Target, a eukaryotic KOW domain-containing protein: MVKVSPIVSSSRRKSRAAHFKAPSDQRRVIMSAPLSKELREKYNVRSIPIRKDDEVTIVRGSNKGREGKITSVYRLKYVVHVERVTRDKANGQSVPLGIHPSNVVITKLKLDKDREDILARSKVGRELAANNKVTA

Starting design, a 66-residue minibinder: DIIKRIIRILERRVTIVSRIYNEVIEEAEEAEGGGHEEEEEAERIIFNLSVIIFTLNRIIDRLEAL

Modelled complex:
Amino acid sequence: MVKVSPIVSSSRRKSRAAHFKAPSDQRRVIMSAPLSKELREKYNVRSIPIRKDDEVTIVRGSNKGREGKITSVYRLKYVVHVERVTRDKANGQSVPLGIHPSNVVITKLKLDKDREDILARSKVGRELAANNKVTA
Amino acid sequence: DIIKRIIRILERRVTIVSRIYNEVIEEAEEAEGGGHEEEEEAERIIFNLSVIIFTLNRIIDRLEAL
């Protein structure tokens, strides 16, 4: 019955679900990388979700200054792999180093239909804001 | 100046946290067959560290804009 209430179990599930469920919208923000100064000016966009085949420069950490193409994006571990950026395992094997997307800057975008859509939506939003900002 | 010194300190912190982050990911990869509880713990730690790295970089960006 209600007093013996398995429904209370449902409420307990909700409090545990926060630990259980990855915050996917925050993950998307974390998985975005800033655009280079040139690209920001060209597309009027600050950052974009990072993806395979983008060219990036590492700007934070021990590998600062290294450039390469994104070879893999691992959303579950919040890392990307950059071409030619590797680490050595104890057994001597060279494996890709996990780079946090906020530690890189996109220097060249891989363009396809999805990317052009994302850029166009962001550009329109920025243009509307710029028009409204006439009287600063 | 003071702001540039703070930026350098934060950049050092990003480097350190990024190194720890990579070590945690490496340990998690070794434990993939270890069990469900260990994978969840590692995933939580990895997420928290990624948020820290993200936040530090946002703070640095804001300071550089000053």

The binder's two helices lay across a mixed polar and nonpolar site. Helix 1 ran from the target's R60 and N103, past V79, to R87. Helix 2 faced the target's helical residues Q26, V29 and I30, the strand residue Y78, and the stretch from H100 to N103. Every structure and binding effect described here was computed, not measured.

Substitutions always refer to the binder, and each trial was built on and compared with the best design so far.

## Trial 1: I25V and F47Q

I25V with F47Q was predicted to be unfavorable for binding. On helix 1, I25 had grazed the target's K77 and V79, and valine settled against V79. On helix 2, F47 had nestled among the target's P23, Q26, I30 and Y78, but glutamine kept only Y78. Losing that aromatic packing was a plausible cause, though neither substitution was tested alone. The starting design stayed.

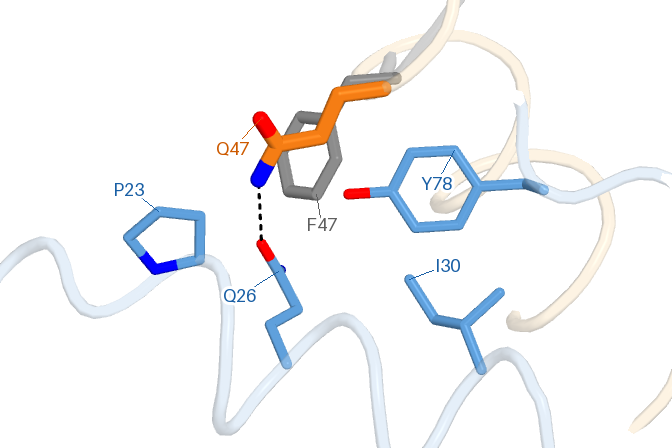
F47Q near the target's P23, Q26, I30 and Y78, with the old side chain gray, the new one orange and target residues blue. Throughout, dashed lines are the polar contacts of just the one model drawn; the text follows the consensus of the predictions, so the two can differ.

## Trial 2: E43A

The E43A variant was modelled as an affinity-neutral change. The helix 2 glutamate had only brushed the target's L76, and alanine only brushed F20, so there seemed little to lose. It was not kept.

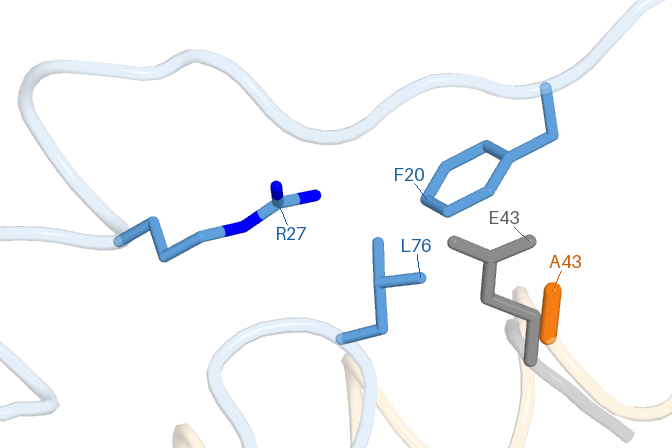
E43A with the target's F20, R27 and L76.

## Trial 3: N22L and E40M

In the calculations, N22L with E40M appeared to be neutral. Leucine on helix 1 firmed up a faint contact with the target's G98, and methionine on helix 2 did the same with H19. These small nonpolar contacts with loops apparently added little, and neither substitution was retained.

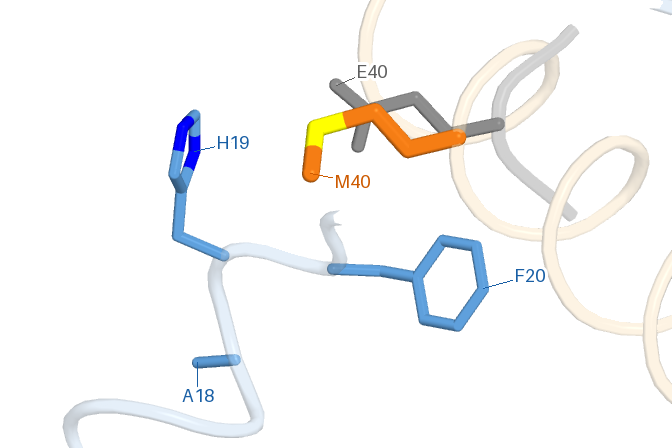
E40M beside the target's A18, H19 and F20.

## Trial 4: Y21L

Owing to Y21L, the complex was predicted to strengthen. The helix 1 tyrosine had hydrogen-bonded to the target backbone at K77 and Y78 and leaned against V79 and H100. Leucine kept only V79, but the binder's N22 now packed against the target's G98, I25 met V79, and S50 gained a hydrogen bond to H100. The smaller side chain may have let its neighbors seat more closely. Y21L was carried forward.

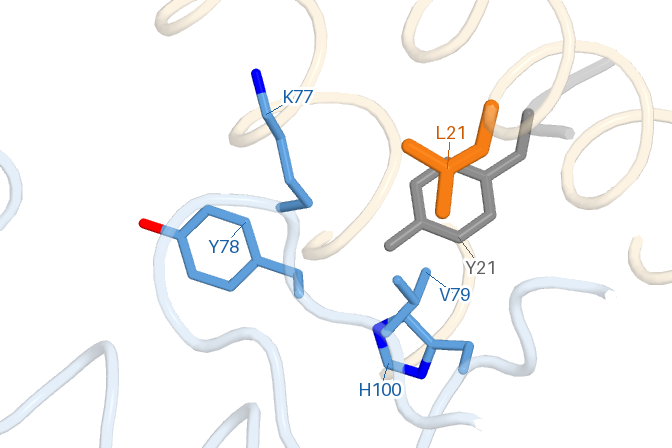
Y21L among the target's K77, Y78, V79 and H100.

## Trial 5: F54Y

For F54Y, the predicted affinity was unaltered. Both rings covered the target's V29 and I30 from helix 2, and the added hydroxyl found no partner. The binder's N57 lost a hydrogen bond to the target's S102 without evident cost. F54 stayed.

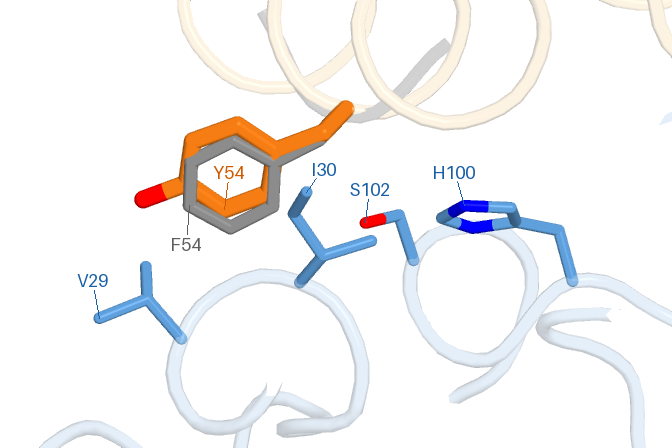
F54Y with the target's V29, I30, H100 and S102.

## Trial 6: F54H

The likely effect of F54H was that binding got neither stronger nor weaker. Histidine held on to the target's V29 but lost I30, suggesting that a smaller, more polar ring sufficed here. It was not adopted.

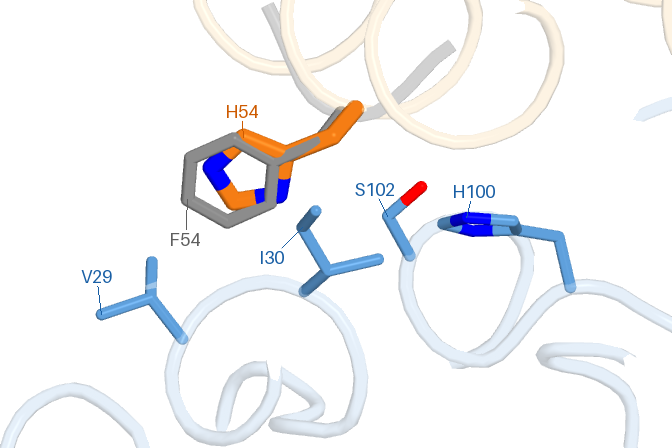
F54H near the target's V29, I30, H100 and S102.

## Trial 7: R44Y

R44Y was computed to be neutral for binding. The helix 2 arginine had rested against the target's F20, and tyrosine kept that contact while also reaching R16. The extra reach brought no evident benefit, and R44 remained.

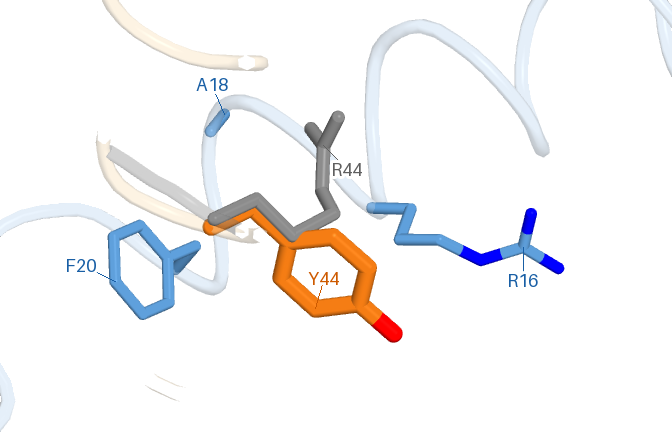
R44Y beside the target's R16, A18 and F20.

## Trial 8: E40Y

The E40Y variant was an affinity-neutral change in the modelled complex. Glutamate had skimmed the target's F20, whereas tyrosine lay against H19. As with methionine earlier, covering this loop residue seemed to count for little. The substitution was dropped.

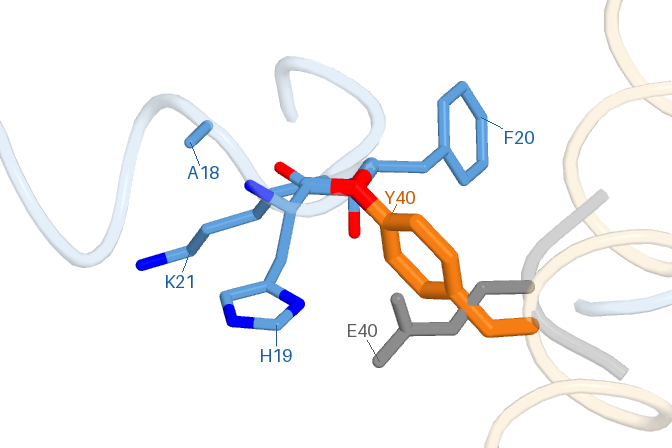
E40Y with the target's A18, H19, F20 and K21.

## Trial 9: E26D

In the predictions, E26D appeared to boost binding. Aspartate preserved this helix 1 position's salt bridge with the target's R87 and added contact with K89. The binder's N22 also gained packing and a hydrogen bond with R87, while its E30 formed a salt bridge with K89. Shortening the acid by one carbon may have drawn these basic strand residues closer to the helix. E26D joined Y21L in the best design so far.

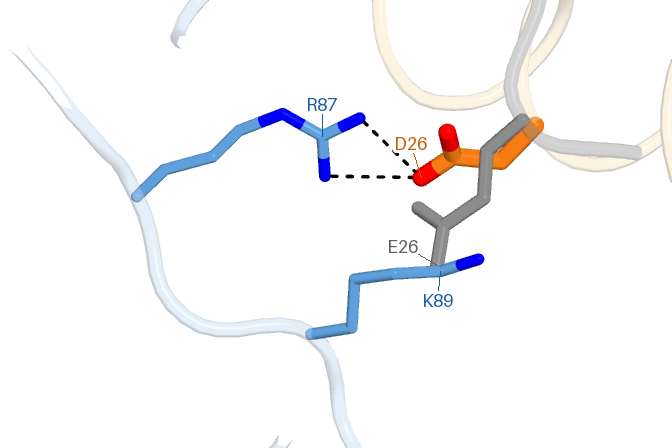
E26D facing the target's R87 and K89.

## Trial 10: I53R

With I53R, the complex was predicted to weaken sharply. The helix 2 isoleucine had packed against the target's H100. The arginine variant could not be placed reliably on the target, so its contacts were unknown. A long, charged side chain probably fitted poorly in this central position. I53 stayed.

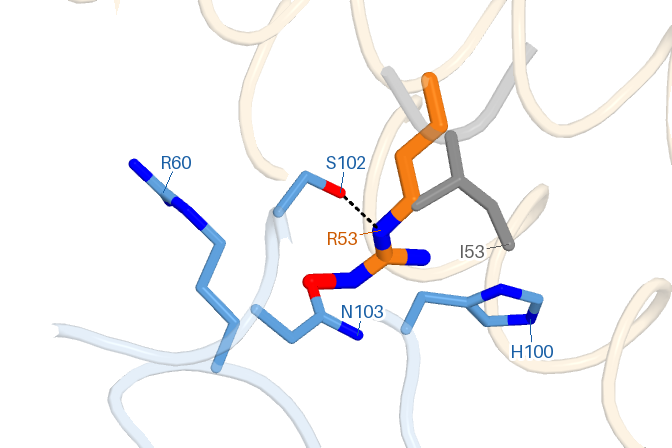
I53R with the target's R60, H100, S102 and N103.

## Trial 11: R44W

R44W left the computed affinity unaltered. Arginine was by now only grazing the target's F20, and tryptophan pressed against it more fully. Like tyrosine before it, the ring offered no apparent advantage and was not kept.

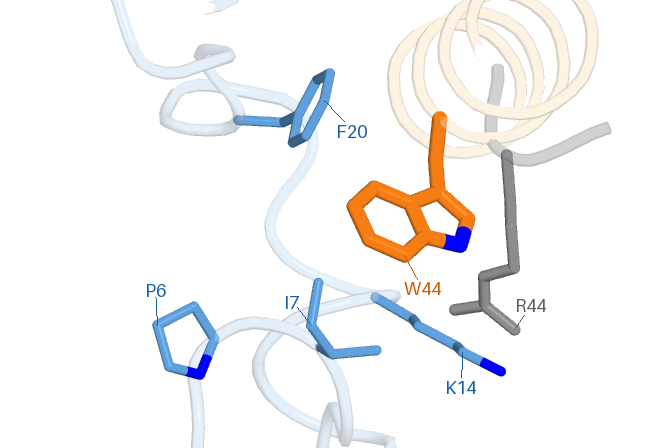
R44W near the target's P6, I7, K14 and F20.

## Trial 12: F47Y and F54H

The expected effect of F47Y with F54H was neither stronger nor weaker binding. Tyrosine retained the contacts that F47 now made with the target's F20, A22, Q26 and Y78, and added I30. Histidine again kept V29 and gave up I30. Since F54H alone had been neutral, F47Y probably changed little too. Neither was carried forward.

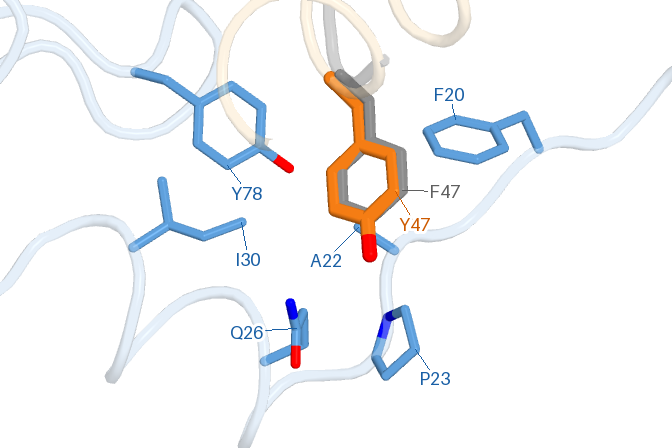
F47Y among the target's F20, A22, P23, Q26, I30 and Y78.

## Trial 13: I53H

I53H was predicted to be strongly unfavorable for binding. Histidine still touched the target's H100, and the binder's F47 gained contact with I30. However, the binder's S18 lost its hydrogen bond to the target's N103, and its E30 lost the salt bridge to K89. Together with I53R, this suggested that a bulkier, polar residue here disturbed the seating of the whole binder. I53 was retained.

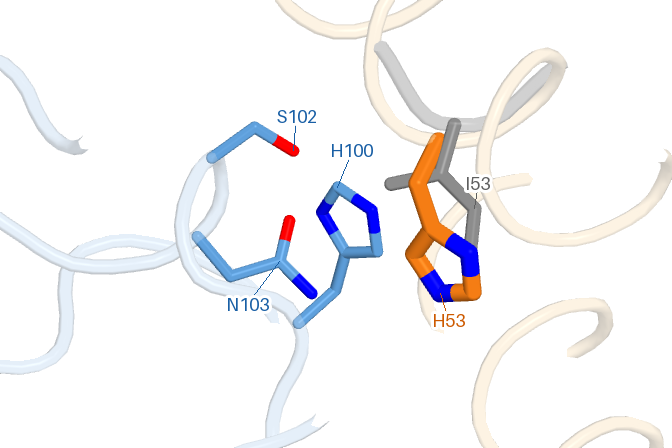
I53H beside the target's H100, S102 and N103.

## Trial 14: H36E and F47Y

The variant combining H36E and F47Y was modelled as affinity-neutral. Position 36, on helix 2, had no lasting target contact with either side chain. Tyrosine 47 kept the target's F20 and Y78, exchanged A22 for P23, and hydrogen-bonded to Q26. That bond brought no evident gain, and the pair was set aside.

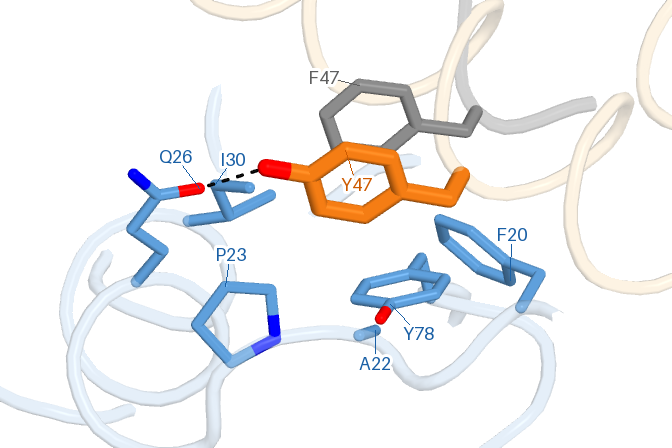
F47Y with the target's F20, A22, P23, Q26, I30 and Y78.

## Trial 15: N57D

In the calculations, N57D appeared to compromise binding. The helix 2 asparagine had hydrogen-bonded to the target's R60, S102 and N103, and to the S102 backbone. Aspartate still touched S102 but replaced that network with a salt bridge to R60. An amide can both donate and accept hydrogen bonds, whereas a carboxylate only accepts, which probably explained the loss. A new hydrogen bond from the binder's E29 to the target's Y74 did not compensate. N57 stayed.

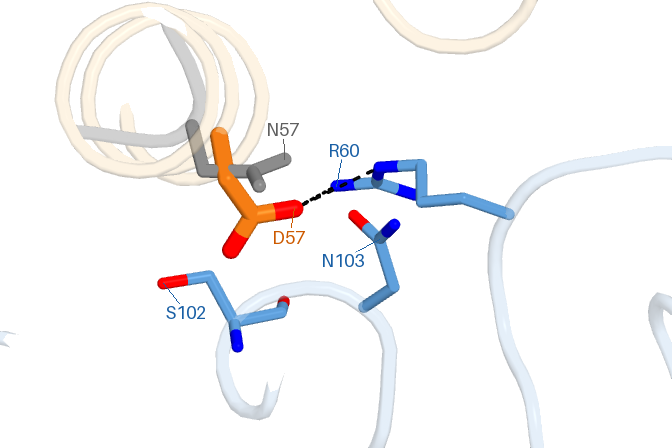
N57D facing the target's R60, S102 and N103.

## Trial 16: H36E

With H36E alone, the modelled complex held together as before. Neither histidine nor glutamate engaged the target steadily, consistent with a position outside the interface. The substitution was not kept.

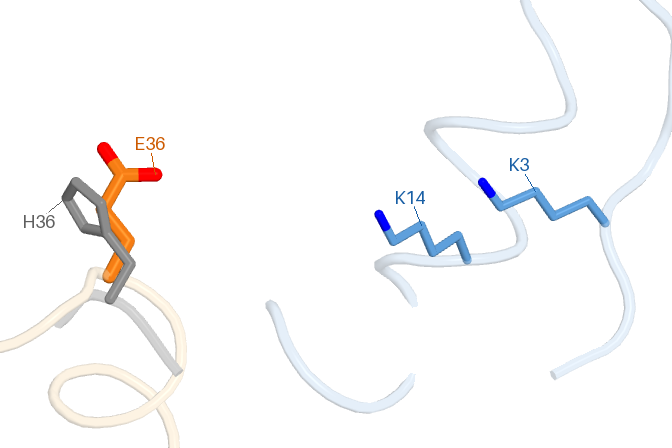
H36E with the target's K3 and K14.

## Trial 17: F47Y and D61R

For F47Y with D61R, the predicted affinity improved. Tyrosine kept the target's F20, A22 and Y78, added I30 and hydrogen-bonded to Q26. Near the end of helix 2, D61 had made no stable contact. Arginine reached the target's P34 and hydrogen-bonded to the S102 backbone, despite lying near the positively charged R60. The earlier neutral results with F47Y pointed toward D61R, but it was never tested alone, and the gain may have needed both. Both were carried forward.

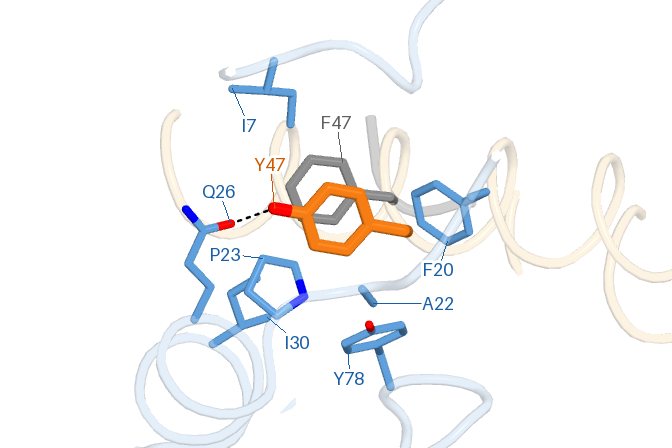
F47Y among the target's I7, F20, A22, P23, Q26, I30 and Y78.

## Trial 18: V24A and F54Y

V24A with F54Y was expected to make binding neither stronger nor weaker. Position 24, on helix 1, stayed clear of the target with either residue. Tyrosine 54 kept the target's V29 but lost I30, and the binder's S50 lost a hydrogen bond to H100. These losses seemed tolerable, but neither substitution was adopted.

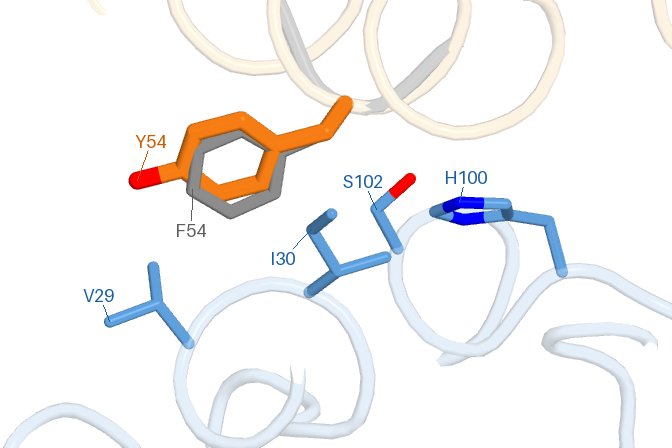
F54Y near the target's V29, I30, H100 and S102.

## Trial 19: F54Y

F54Y alone was again predicted to be neutral for binding. Tyrosine touched the target's V29 without I30, as histidine had, reinforcing the impression that this position did not depend on I30. F54 remained.

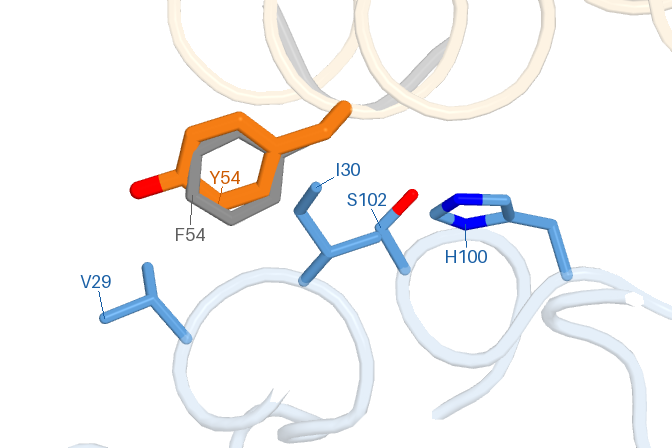
F54Y beside the target's V29, I30, H100 and S102.

## The final design

The best design overall came from trial 17 and carried Y21L, E26D, F47Y and D61R. It was predicted to bind far better than the starting design, with a confidently modelled interface.

Final sequence: DIIKRIIRILERRVTIVSRILNEVIDEAEEAEGGGHEEEEEAERIIYNLSVIIFTLNRIIRRLEAL

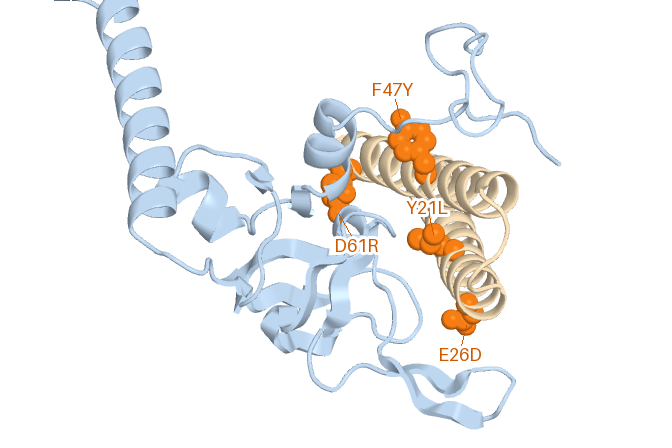
The whole final complex, with the target pale blue, the binder pale orange and side chains that differ from the start as orange spheres.

## What the target wanted

On binder helix 2, the predictions favored isoleucine at 53 against the target's H100, and asparagine at 57 for hydrogen bonds with R60, S102 and N103. Position 47 appeared to suit an aromatic ring near the target's Q26 and Y78. Arginine at 61, reaching P34 and the S102 backbone, was favored in combination with Y47.

On helix 1, they favored leucine over tyrosine at 21, against the target's V79, and a short acid at 26, facing R87 and K89. The binder's E11 and S18 paired with the target's R60 and N103, respectively, but were never varied.

Position 54 accepted phenylalanine, tyrosine or histidine over the target's V29, and substitutions at 24, 36, 40, 43 and 44 made little predicted difference. The predictions argued most strongly against arginine or histidine at 53, and also against aspartate at 57 and glutamine at 47 paired with valine at 25.